Changing a minibinder against S-adenosylmethionine decarboxylase

The binder covers a mostly helical surface of S-adenosylmethionine decarboxylase proenzyme from Betaproteobacteria, where nonpolar side chains lie among charged ones, with a loop near the target's N-terminus alongside. The binder, a 94-residue miniprotein, meets this surface with three strands and their neighbouring loops.

Target sequence: MKREVLPNRVPDSVPGPVSSAAAADNTLEHRPTGTHVLADLGGIAAEKLCSCEWLDTLLRSAAQAANARVLHSHFHGFGDGQGVTGVVLLAESHISIHTWPECGFAAADIFMCGDAQPELALAIVMEALQPASHSVQSIYRSPPGRLP

Starting binder sequence: GLTLEEVKEKIKNDDFKDPFLKKHKKKMVKAMEKALKEKGYKNLEEQLENSPLDIAILNVILEVKEKGKKKRRTFVFIFAKDGKFRALYSLRDQ

Predicted complex (target, then binder):
Amino acid sequence: MKREVLPNRVPDSVPGPVSSAAAADNTLEHRPTGTHVLADLGGIAAEKLCSCEWLDTLLRSAAQAANARVLHSHFHGFGDGQGVTGVVLLAESHISIHTWPECGFAAADIFMCGDAQPELALAIVMEALQPASHSVQSIYRSPPGRLP
Amino acid sequence: GLTLEEVKEKIKNDDFKDPFLKKHKKKMVKAMEKALKEKGYKNLEEQLENSPLDIAILNVILEVKEKGKKKRRTFVFIFAKDGKFRALYSLRDQ
């Protein structure tokens, strides 16, 4: 299978101001623009949705791979075999997750600005969680009425 | 599934259908090895042993000059707990 290339599996960008990355001021240190990825992940094995420590490690690792810097995180478990809610604060914004092991469901949102790539973070989250189904939206965020 | 060494061989043999990888394959293999070293692991197996996750994540950023312009691509290699290659992700442009 020498000619087979694995699919480039990144959630497609939603139509919109996607060409802002071509702005002439690419030399600026930091731009107040970013991408907010919303992911509904279904059909996940319940045991992957119950551990604060495991989910914390996963989201921190996903952020690092997406070129984001982790500042702090907090995860709260609702009891043995119950869901988890958590947030990872990034210099580039955040990742949050809420899980329902009883439904095999995780709701995640990943907001990143600068050079960080929330789509890569989502890909890693999905590789670890192995959802049977997903629904993903991407929203560009920028100052209203001005270029990014 | 493929091992890390077999993935490196697929890159050297132009077996991935990605023009950027094909053009910069030697730099890519070198960047993969550097990324493992920077994480403090000697090889993929050590990463799998020391990580609490059931996957290993190898994030490789490759910067090259093409026609005087600087180009940067990020590649994310995912390996399963048993060390076998699972997936490669890449964004088109950065």
């Amino acid at each position: 299978m020498k000619r087979e290339v694995l699919p480039n599996r990144v959630p497609d960008s939603v139509p919109g101001p996607v060409s802002s990355a071509a702005a002439a001021d690419n030399t600026l240190e930091h731009r107040p623009t970013g991408t907010h990825v919303l992911a509904d992940l279904g059909g996940i094995a319940a045991e992957k949705l119950c551990s604060c420590e495991w989910l914390d490690t996963l989201l921190r690792s996903a952020a690092q791979a997406a070129n984001a810097r982790v500042l702090h995180s907090h995860f709260h478990g609702f009891g043995d075999g119950q869901g988890v809610t958590g947030v990872v604060l990034l210099a580039e914004s955040h990742i949050s997750i809420h899980t329902w092991p009883e439904c095999g469901f995780a709701a995640a949102d990943i907001f990143m600005c600068g050079d960080a790539q929330p789509e890569l973070a989502l890909a890693i989250v999905m590789e670890a969680l192995q959802p049977a189904s997903h629904s993903v939206q991407s929203i560009y965020r920028s100052p209203p009425g001005r270029l990014p | 599934g493929l091992t890390l060494e077999e993935v490196k061989e697929k890159i050297k043999n132009d077996d991935f259908k990605d023009p950027f990888l094909k053009k910069h394959k030697k730099k890519m293999v070198k960047a993969m090895e550097k990324a493992l070293k920077e994480k403090g692991y000697k090889n993929l197996e050590e990463q799998l042993e020391n990580s609490p996750l059931d996957i290993a994540i190898l994030n490789v950023i490759l910067e090259v000059k093409e026609k005087g312009k600087k180009k940067r691509r990020t590649f994310v290699f995912i390996f399963a707990k048993d060390g076998k290659f699972r997936a490669l992700y890449s964004l088109r442009d950065q």

All structures and binding effects described here are computed, and only experiments could confirm them. Each trial alters the best design so far, called the reference, and is compared with it. Changes always refer to binder residues.

Trial 1 combines L53P and I55F, which are expected to reduce affinity greatly. In the reference, the binder's loop residue Leu53 rests on the target's Trp54, Thr57 and Leu58, while Ile55, on the first strand, sits against the target's Ala128. The variant has no reliably predicted binding arrangement. Proline restricts the backbone and phenylalanine needs more room than isoleucine, so either could disturb the fit.

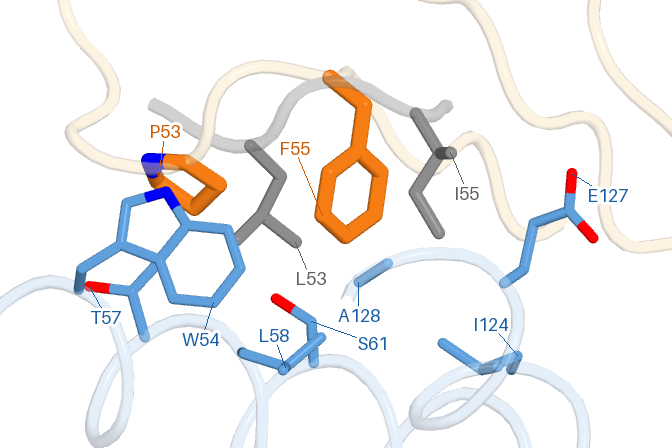
L53P and I55F near the target's Trp54, Thr57, Leu58 and Ala128, with old side chains in gray, new ones in orange and target residues in blue. Each close-up shows one of several predicted models, with close polar atoms joined by dashes; a bond that most other predictions lack is treated as absent in the text.

Trial 2 makes R72N and I78Y, and the design ranks far lower. Both lie on the binder's second strand, where Arg72 only grazes the target's Asn67 and Asp115, and Ile78 leans on its Glu127. The variant cannot be placed with confidence. Tyrosine may be too large beside Glu127, but the loss of arginine's charge could also contribute.

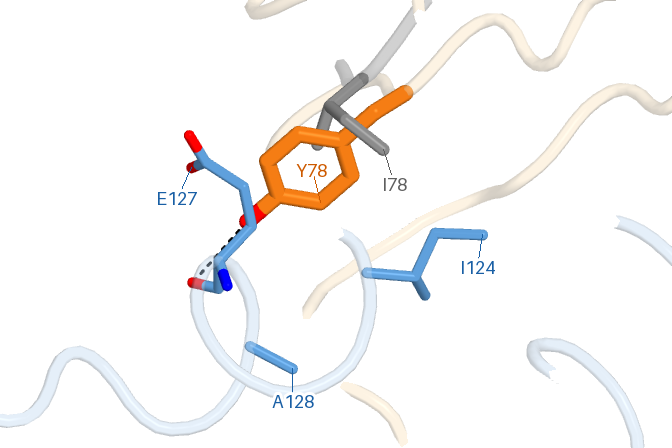
I78Y with the target's Ile124, Glu127 and Ala128.

In trial 3, L53T alone is expected to hurt binding. Threonine still reaches the target's Leu58 but gives up Trp54 and Thr57, and the binder shifts. A short, partly polar side chain probably covers this largely nonpolar patch less well than leucine.

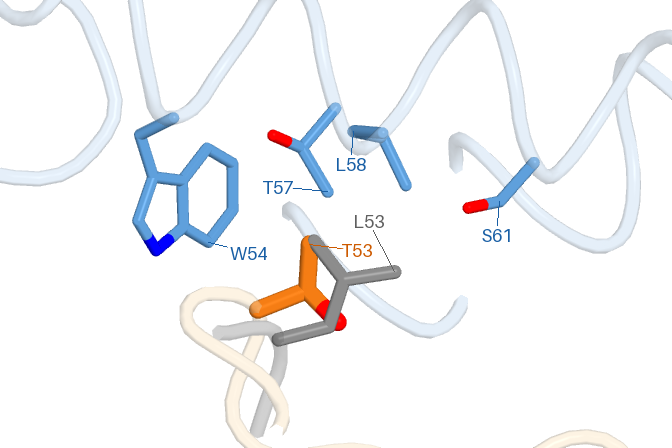
L53T beside the target's Trp54, Thr57 and Leu58.

Trial 4 introduces D54W, with a large expected reduction in affinity. The binder's loop residue Asp54 forms a salt bridge with the target's Lys48, whereas the tryptophan variant finds no convincing position on the target. The change removes a charge and adds a bulky ring at once, so lost attraction and crowding are both plausible causes.

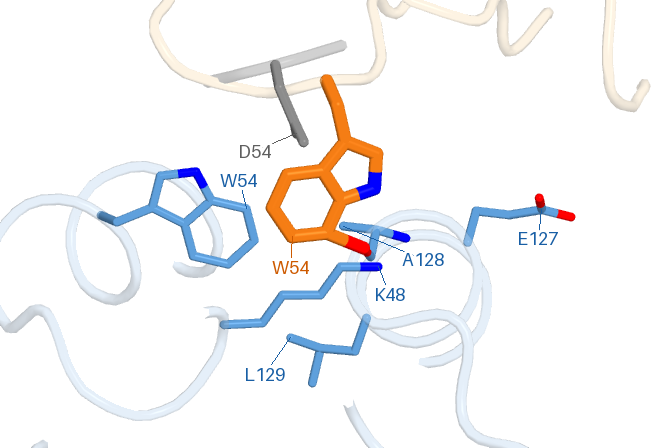
D54W near the target's Lys48, Trp54 and Ala128.

L53K and R86Y, paired in trial 5, rank far below the reference. Arg86, on the binder's third strand, forms a salt bridge with the target's Glu127 and hydrogen bonds to its backbone. Tyrosine cannot supply that charge, while lysine at 53 brings a charge to the patch that leucine covered. No dependable complex emerges, and either mismatch could be responsible.

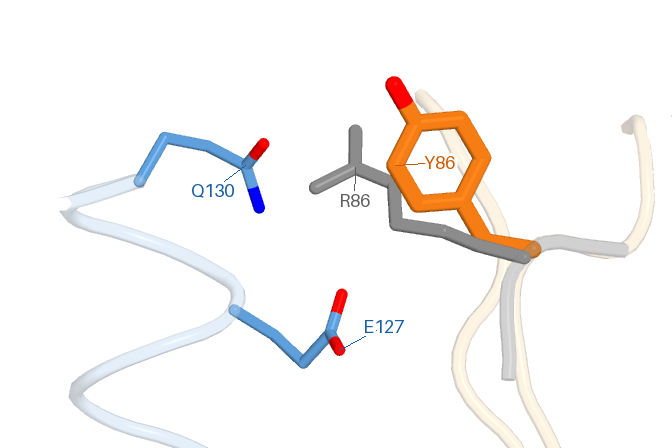
R86Y near the target's Glu127 and Gln130, with the variant laid onto the earlier design's pose.

Trial 6 brings A87M and Q94L, which together are expected to hurt. Ala87, on the binder's third strand, hardly meets the target's Glu127, and methionine reaches Val5 instead. The binder's terminal residue 94 makes no lasting contact in either form. Its Arg86 gains a hydrogen bond to the target's Gln130, but its Ile78 leaves Glu127. The new contacts apparently do not make up for what is disturbed.

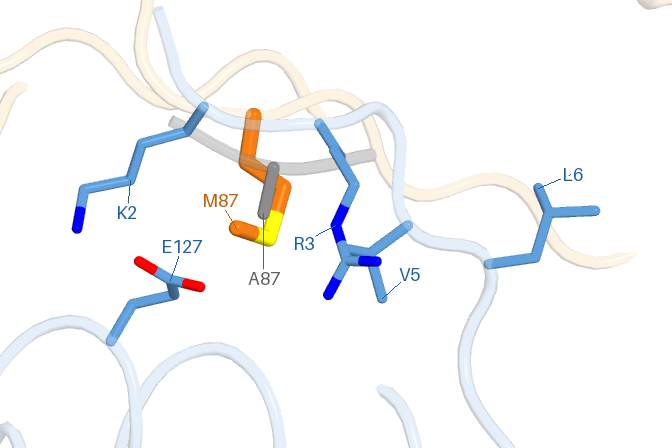
A87M with the target's Val5, Leu6 and Glu127.

Trial 7 makes P52K and L91E, a pair expected to enhance affinity. Both are in binder loops. Pro52 rested against the target's Thr57, whereas Lys52 uses its backbone to hydrogen bond with Trp54. Leu91 lay against the target's Gln117 and Leu120, whereas Glu91 stays against Gln117 and adds a hydrogen bond to it. The binder also shifts. Replacing proline frees a backbone NH, and glutamate suits a polar neighbour, so either change may help. Both are carried forward in the new reference.

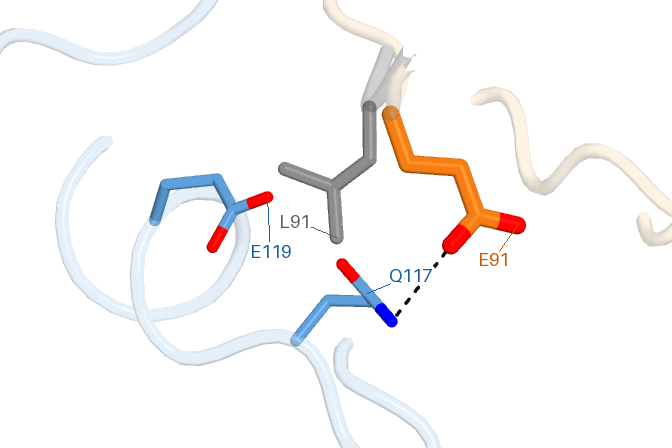
L91E near the target's Gln117 and Glu119, with the old binder laid onto the new pose.

With L53F and E91V in trial 8, the design ranks much lower. Phenylalanine keeps binder position 53 hydrophobic, but its rigid ring may not fit against the target's Trp54, Thr57 and Leu58. Valine cannot make the side-chain hydrogen bond that Glu91 offers the target's Gln117. The variant's placement is too uncertain to separate these effects.

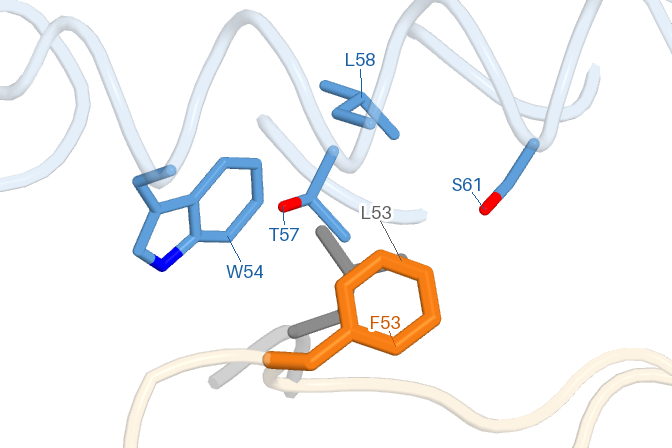
L53F beside the target's Trp54, Thr57 and Leu58.

Trial 9 combines R86K and S90F and is expected to reduce affinity. Lysine preserves both the salt bridge and the hydrogen bond with the target's Glu127. Further along the third strand, Ser90 had bonded through its backbone to the target's Asn8, and phenylalanine lies against Leu6 instead. The binder moves, and its Glu91 loses its packing against Gln117. The broken backbone pairing is a plausible cause, although neither change is tested alone.

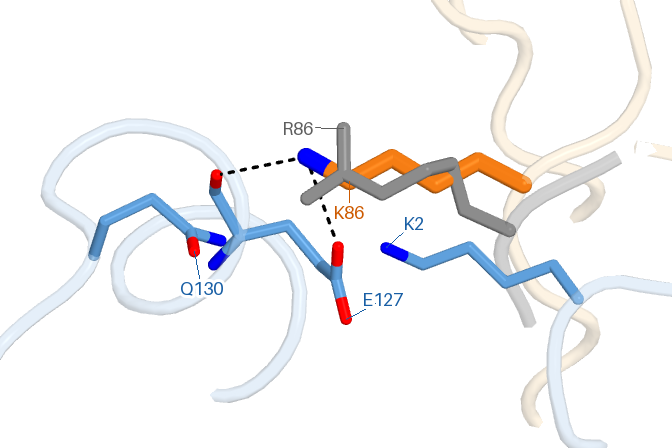
R86K near the target's Glu127 and Gln130, with the old binder laid onto the new pose.

F16L, in trial 10, leaves the ranking about where it was. The binder's loop residue Phe16 touches the target's Val10 and Asp12, and the smaller leucine keeps only Asp12. Elsewhere, Ser90 gains a hydrogen bond to the target's Asn8 while Glu91 loses its bond to Gln117. An aromatic ring seems dispensable here, but with no clear gain the reference keeps Phe16.

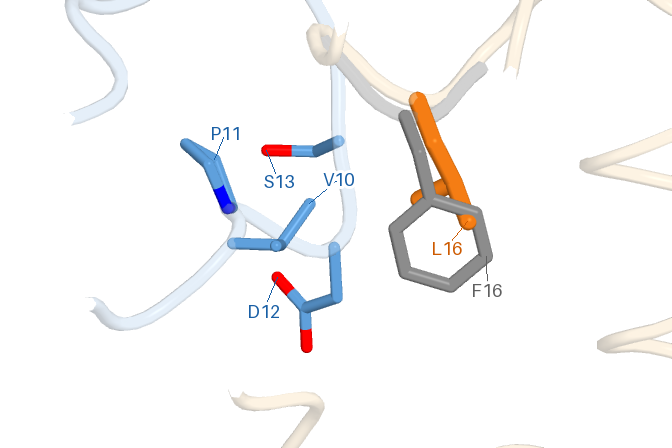
F16L alongside the target's Val10, Pro11 and Asp12.

Trial 11 makes F75I and R86S, which are expected to hurt badly, and no credible bound arrangement remains. Serine is uncharged and too short to reproduce Arg86's hold on the target's Glu127. Phe75, on the binder's second strand, has no consistent target contact, but replacing it could affect the binder's own fold, so the loss cannot be assigned to position 86 alone.

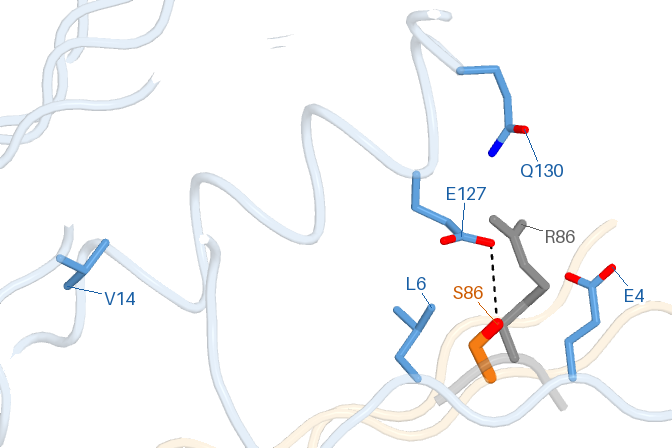
R86S with the target's Glu127 and Gln130.

Trial 12 pairs R86K with Y89R and ranks far lower. Tyr89, on the binder's third strand, spans the target's Pro7, Arg9, Ala123 and Glu127, and hydrogen bonds to Glu127. Arginine keeps Ala123 and forms a salt bridge with Glu127, but loses Pro7 and Arg9. Lys86 retains its salt bridge without the bond to Glu127's backbone. As the binder shifts, its Thr74 gains a hydrogen bond to Gln117, but Asp54 parts from Lys48 and Ile55 from Ala128. Extra charge pairing seems a poor substitute for a ring that joins the target's loop and helix.

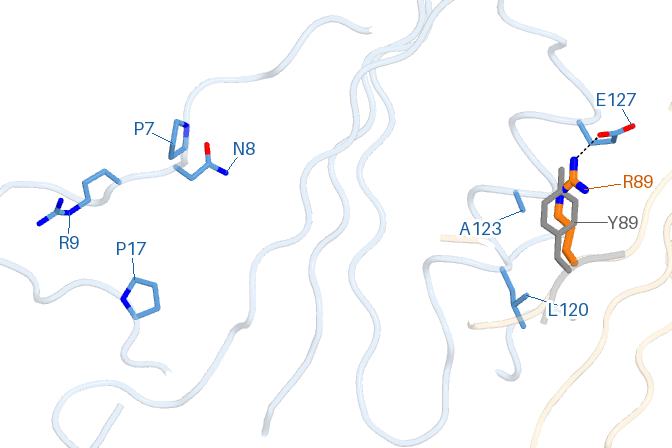
Y89R among the target's Pro7, Arg9, Ala123 and Glu127.

In trial 13, N59F is expected to reduce affinity. Asn59, on the binder's first strand, touches the target's Ala65, and phenylalanine extends that contact to Gln64. At a distance, the binder's Arg92 gains a salt bridge with Glu119 while Glu91 loses its hydrogen bond to Gln117. These exchanges do not clearly explain the result, but they show that wider contact need not improve a design.

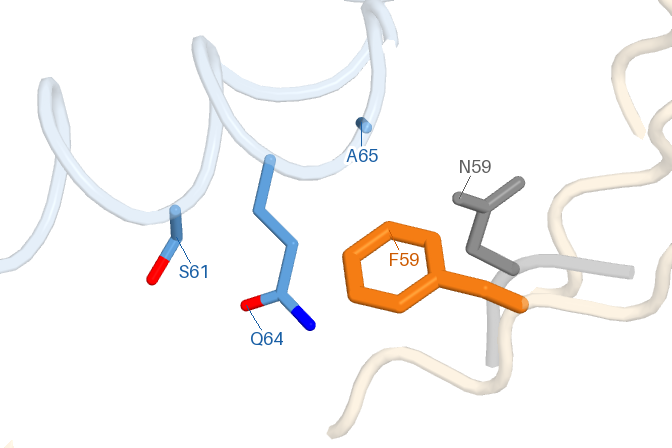
N59F beside the target's Ser61, Gln64 and Ala65.

Trial 14 makes the single change S51G, and the design falls far down the ranking. The binder's Ser51 merely brushes the target's Thr57, yet the glycine variant has no trustworthy placement. So slight a contact does not account for this. Glycine may loosen the loop that presents Leu53 to the target.

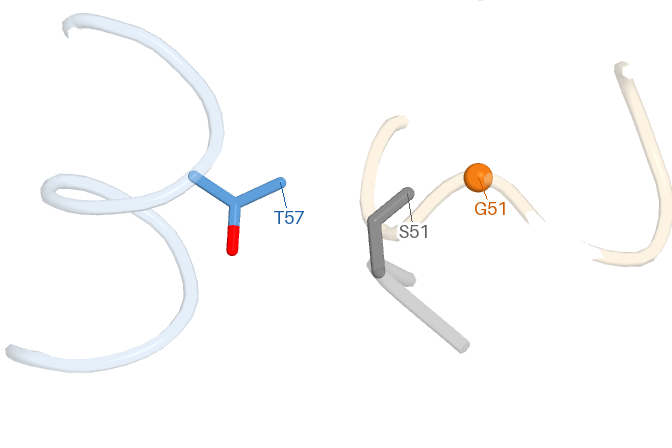
S51G near the target's Thr57, with the variant laid onto the earlier design's pose.

R72E and I78W, in trial 15, are expected to reduce affinity sharply, and the model cannot settle on a complex. Glutamate puts a negative charge near the target's Asp115, while tryptophan adds bulk where the binder's Ile78 meets Glu127. As in trial 2, removing Arg72 and placing a ring at 78 go together, so their effects remain entangled.

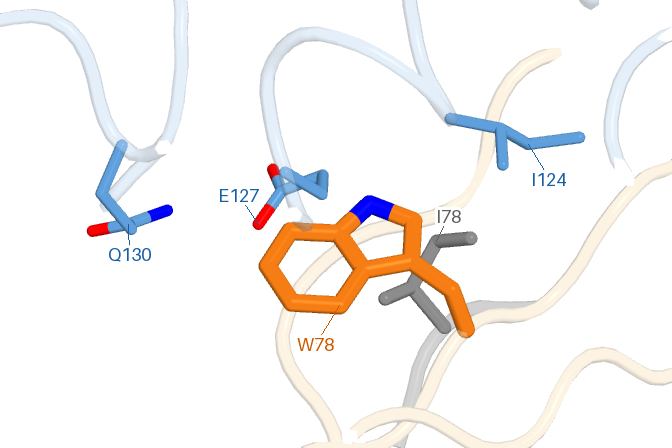
I78W near the target's Ile124, Glu127 and Gln130, with the variant laid onto the earlier design's pose.

Trial 16 introduces E91G, which is expected to help. Glycine gives up glutamate's hydrogen bond to the target's Gln117 and makes only faint contact with Gln117 and Leu120. Its neighbours take over: the binder's Arg92 bonds through its backbone to Gln117 and forms a salt bridge with Glu119, and Gln94 hydrogen bonds to the backbone of Asp115. Glycine's flexibility probably lets this tail settle against the target, and it also removes a negative charge near Glu119. The binder's Asp54 loses its salt bridge with Lys48, so that pairing appears dispensable. This design, with Lys52 and Gly91, becomes the reference.

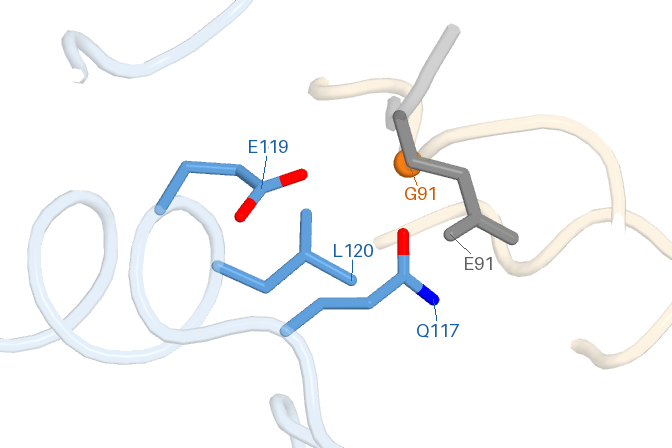
E91G beside the target's Gln117, Glu119 and Leu120.

Trial 17 makes D15E and K17N, and expected affinity is essentially unchanged. In this binder loop, residue 15 only skims the target's Pro11 and Asp12, with glutamate also brushing Ser13. Asn17, like Lys17, rests on Pro11 and shares a backbone hydrogen bond with it, an interaction that needs no particular side chain. The salt bridge between the binder's Asp54 and the target's Lys48 returns without evident benefit. Neither change is kept.

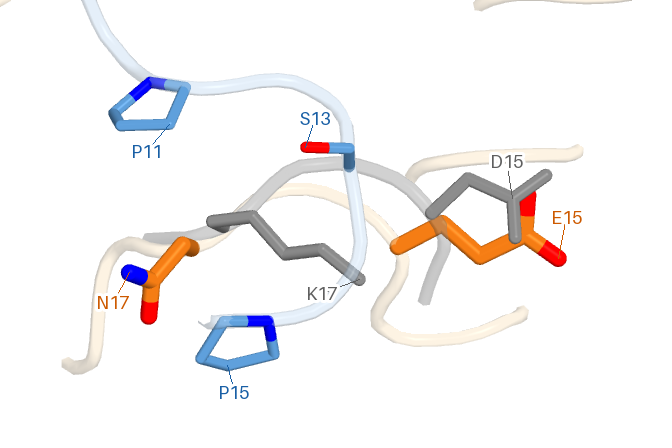
D15E and K17N near the target's Pro11, Ser13 and Pro15.

Trial 18 combines Y89F and G91F and ranks far lower, with no secure placement on the target. Phenylalanine at binder position 89 retains the ring but lacks the hydroxyl that bonds to the target's Glu127. At 91 it adds bulk and restricts the backbone beside the target's Gln117 and Leu120. Either could undermine the interface.

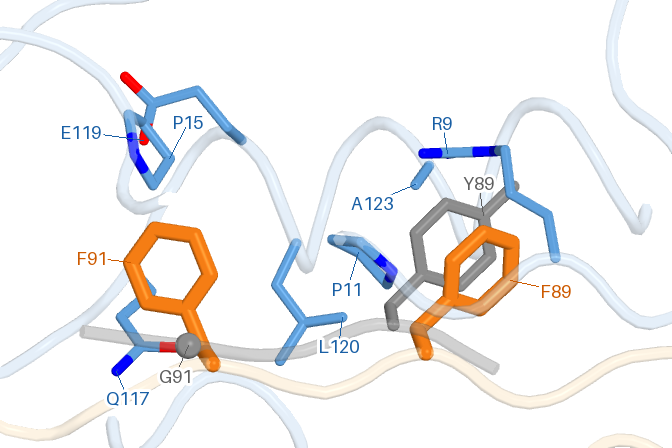
Y89F and G91F among the target's Arg9, Gln117, Leu120 and Ala123.

The best design overall is the one from trial 16. It differs from the start by P52K and L91G, has a confidently predicted interface, and is expected to bind far more strongly.

Final binder sequence: GLTLEEVKEKIKNDDFKDPFLKKHKKKMVKAMEKALKEKGYKNLEEQLENSKLDIAILNVILEVKEKGKKKRRTFVFIFAKDGKFRALYSGRDQ

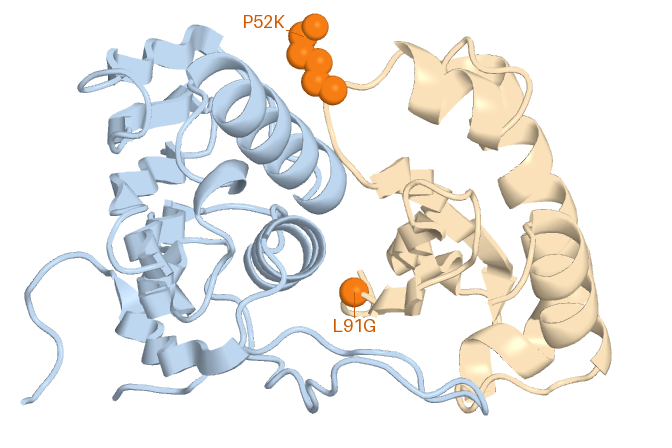
The whole final complex, with the target in pale blue, the binder in pale orange and the side chains that differ from the start as orange spheres.

The predictions favor a binder that covers the target's helices with moderately sized nonpolar side chains. Leu53 suits the patch at the target's Trp54, Thr57 and Leu58, while Ile55, Ile57, Val76 and Ile78 cover the stretch from its Leu120 to Ala128. The target's Glu127 is best met by a positive charge at binder position 86, arginine in the best design, and by Tyr89, whose ring also reaches the N-terminal loop. That loop is held partly by backbone hydrogen bonds from the binder's Lys17, Leu88 and Ser90.

At the edges, the predictions favor serine at binder position 51, lysine at 52, where it pairs with the target's Glu53 and bonds to Trp54, and glycine at 91, which appears to let Arg92 and Gln94 reach the target's Asp115, Gln117 and Glu119. They disfavor threonine at 53, glycine at 51 and large rings at 54 or 59. Rings at 78, 90 or 91 and the loss of Arg86 or Tyr89 also call for caution, though that evidence comes only from paired changes.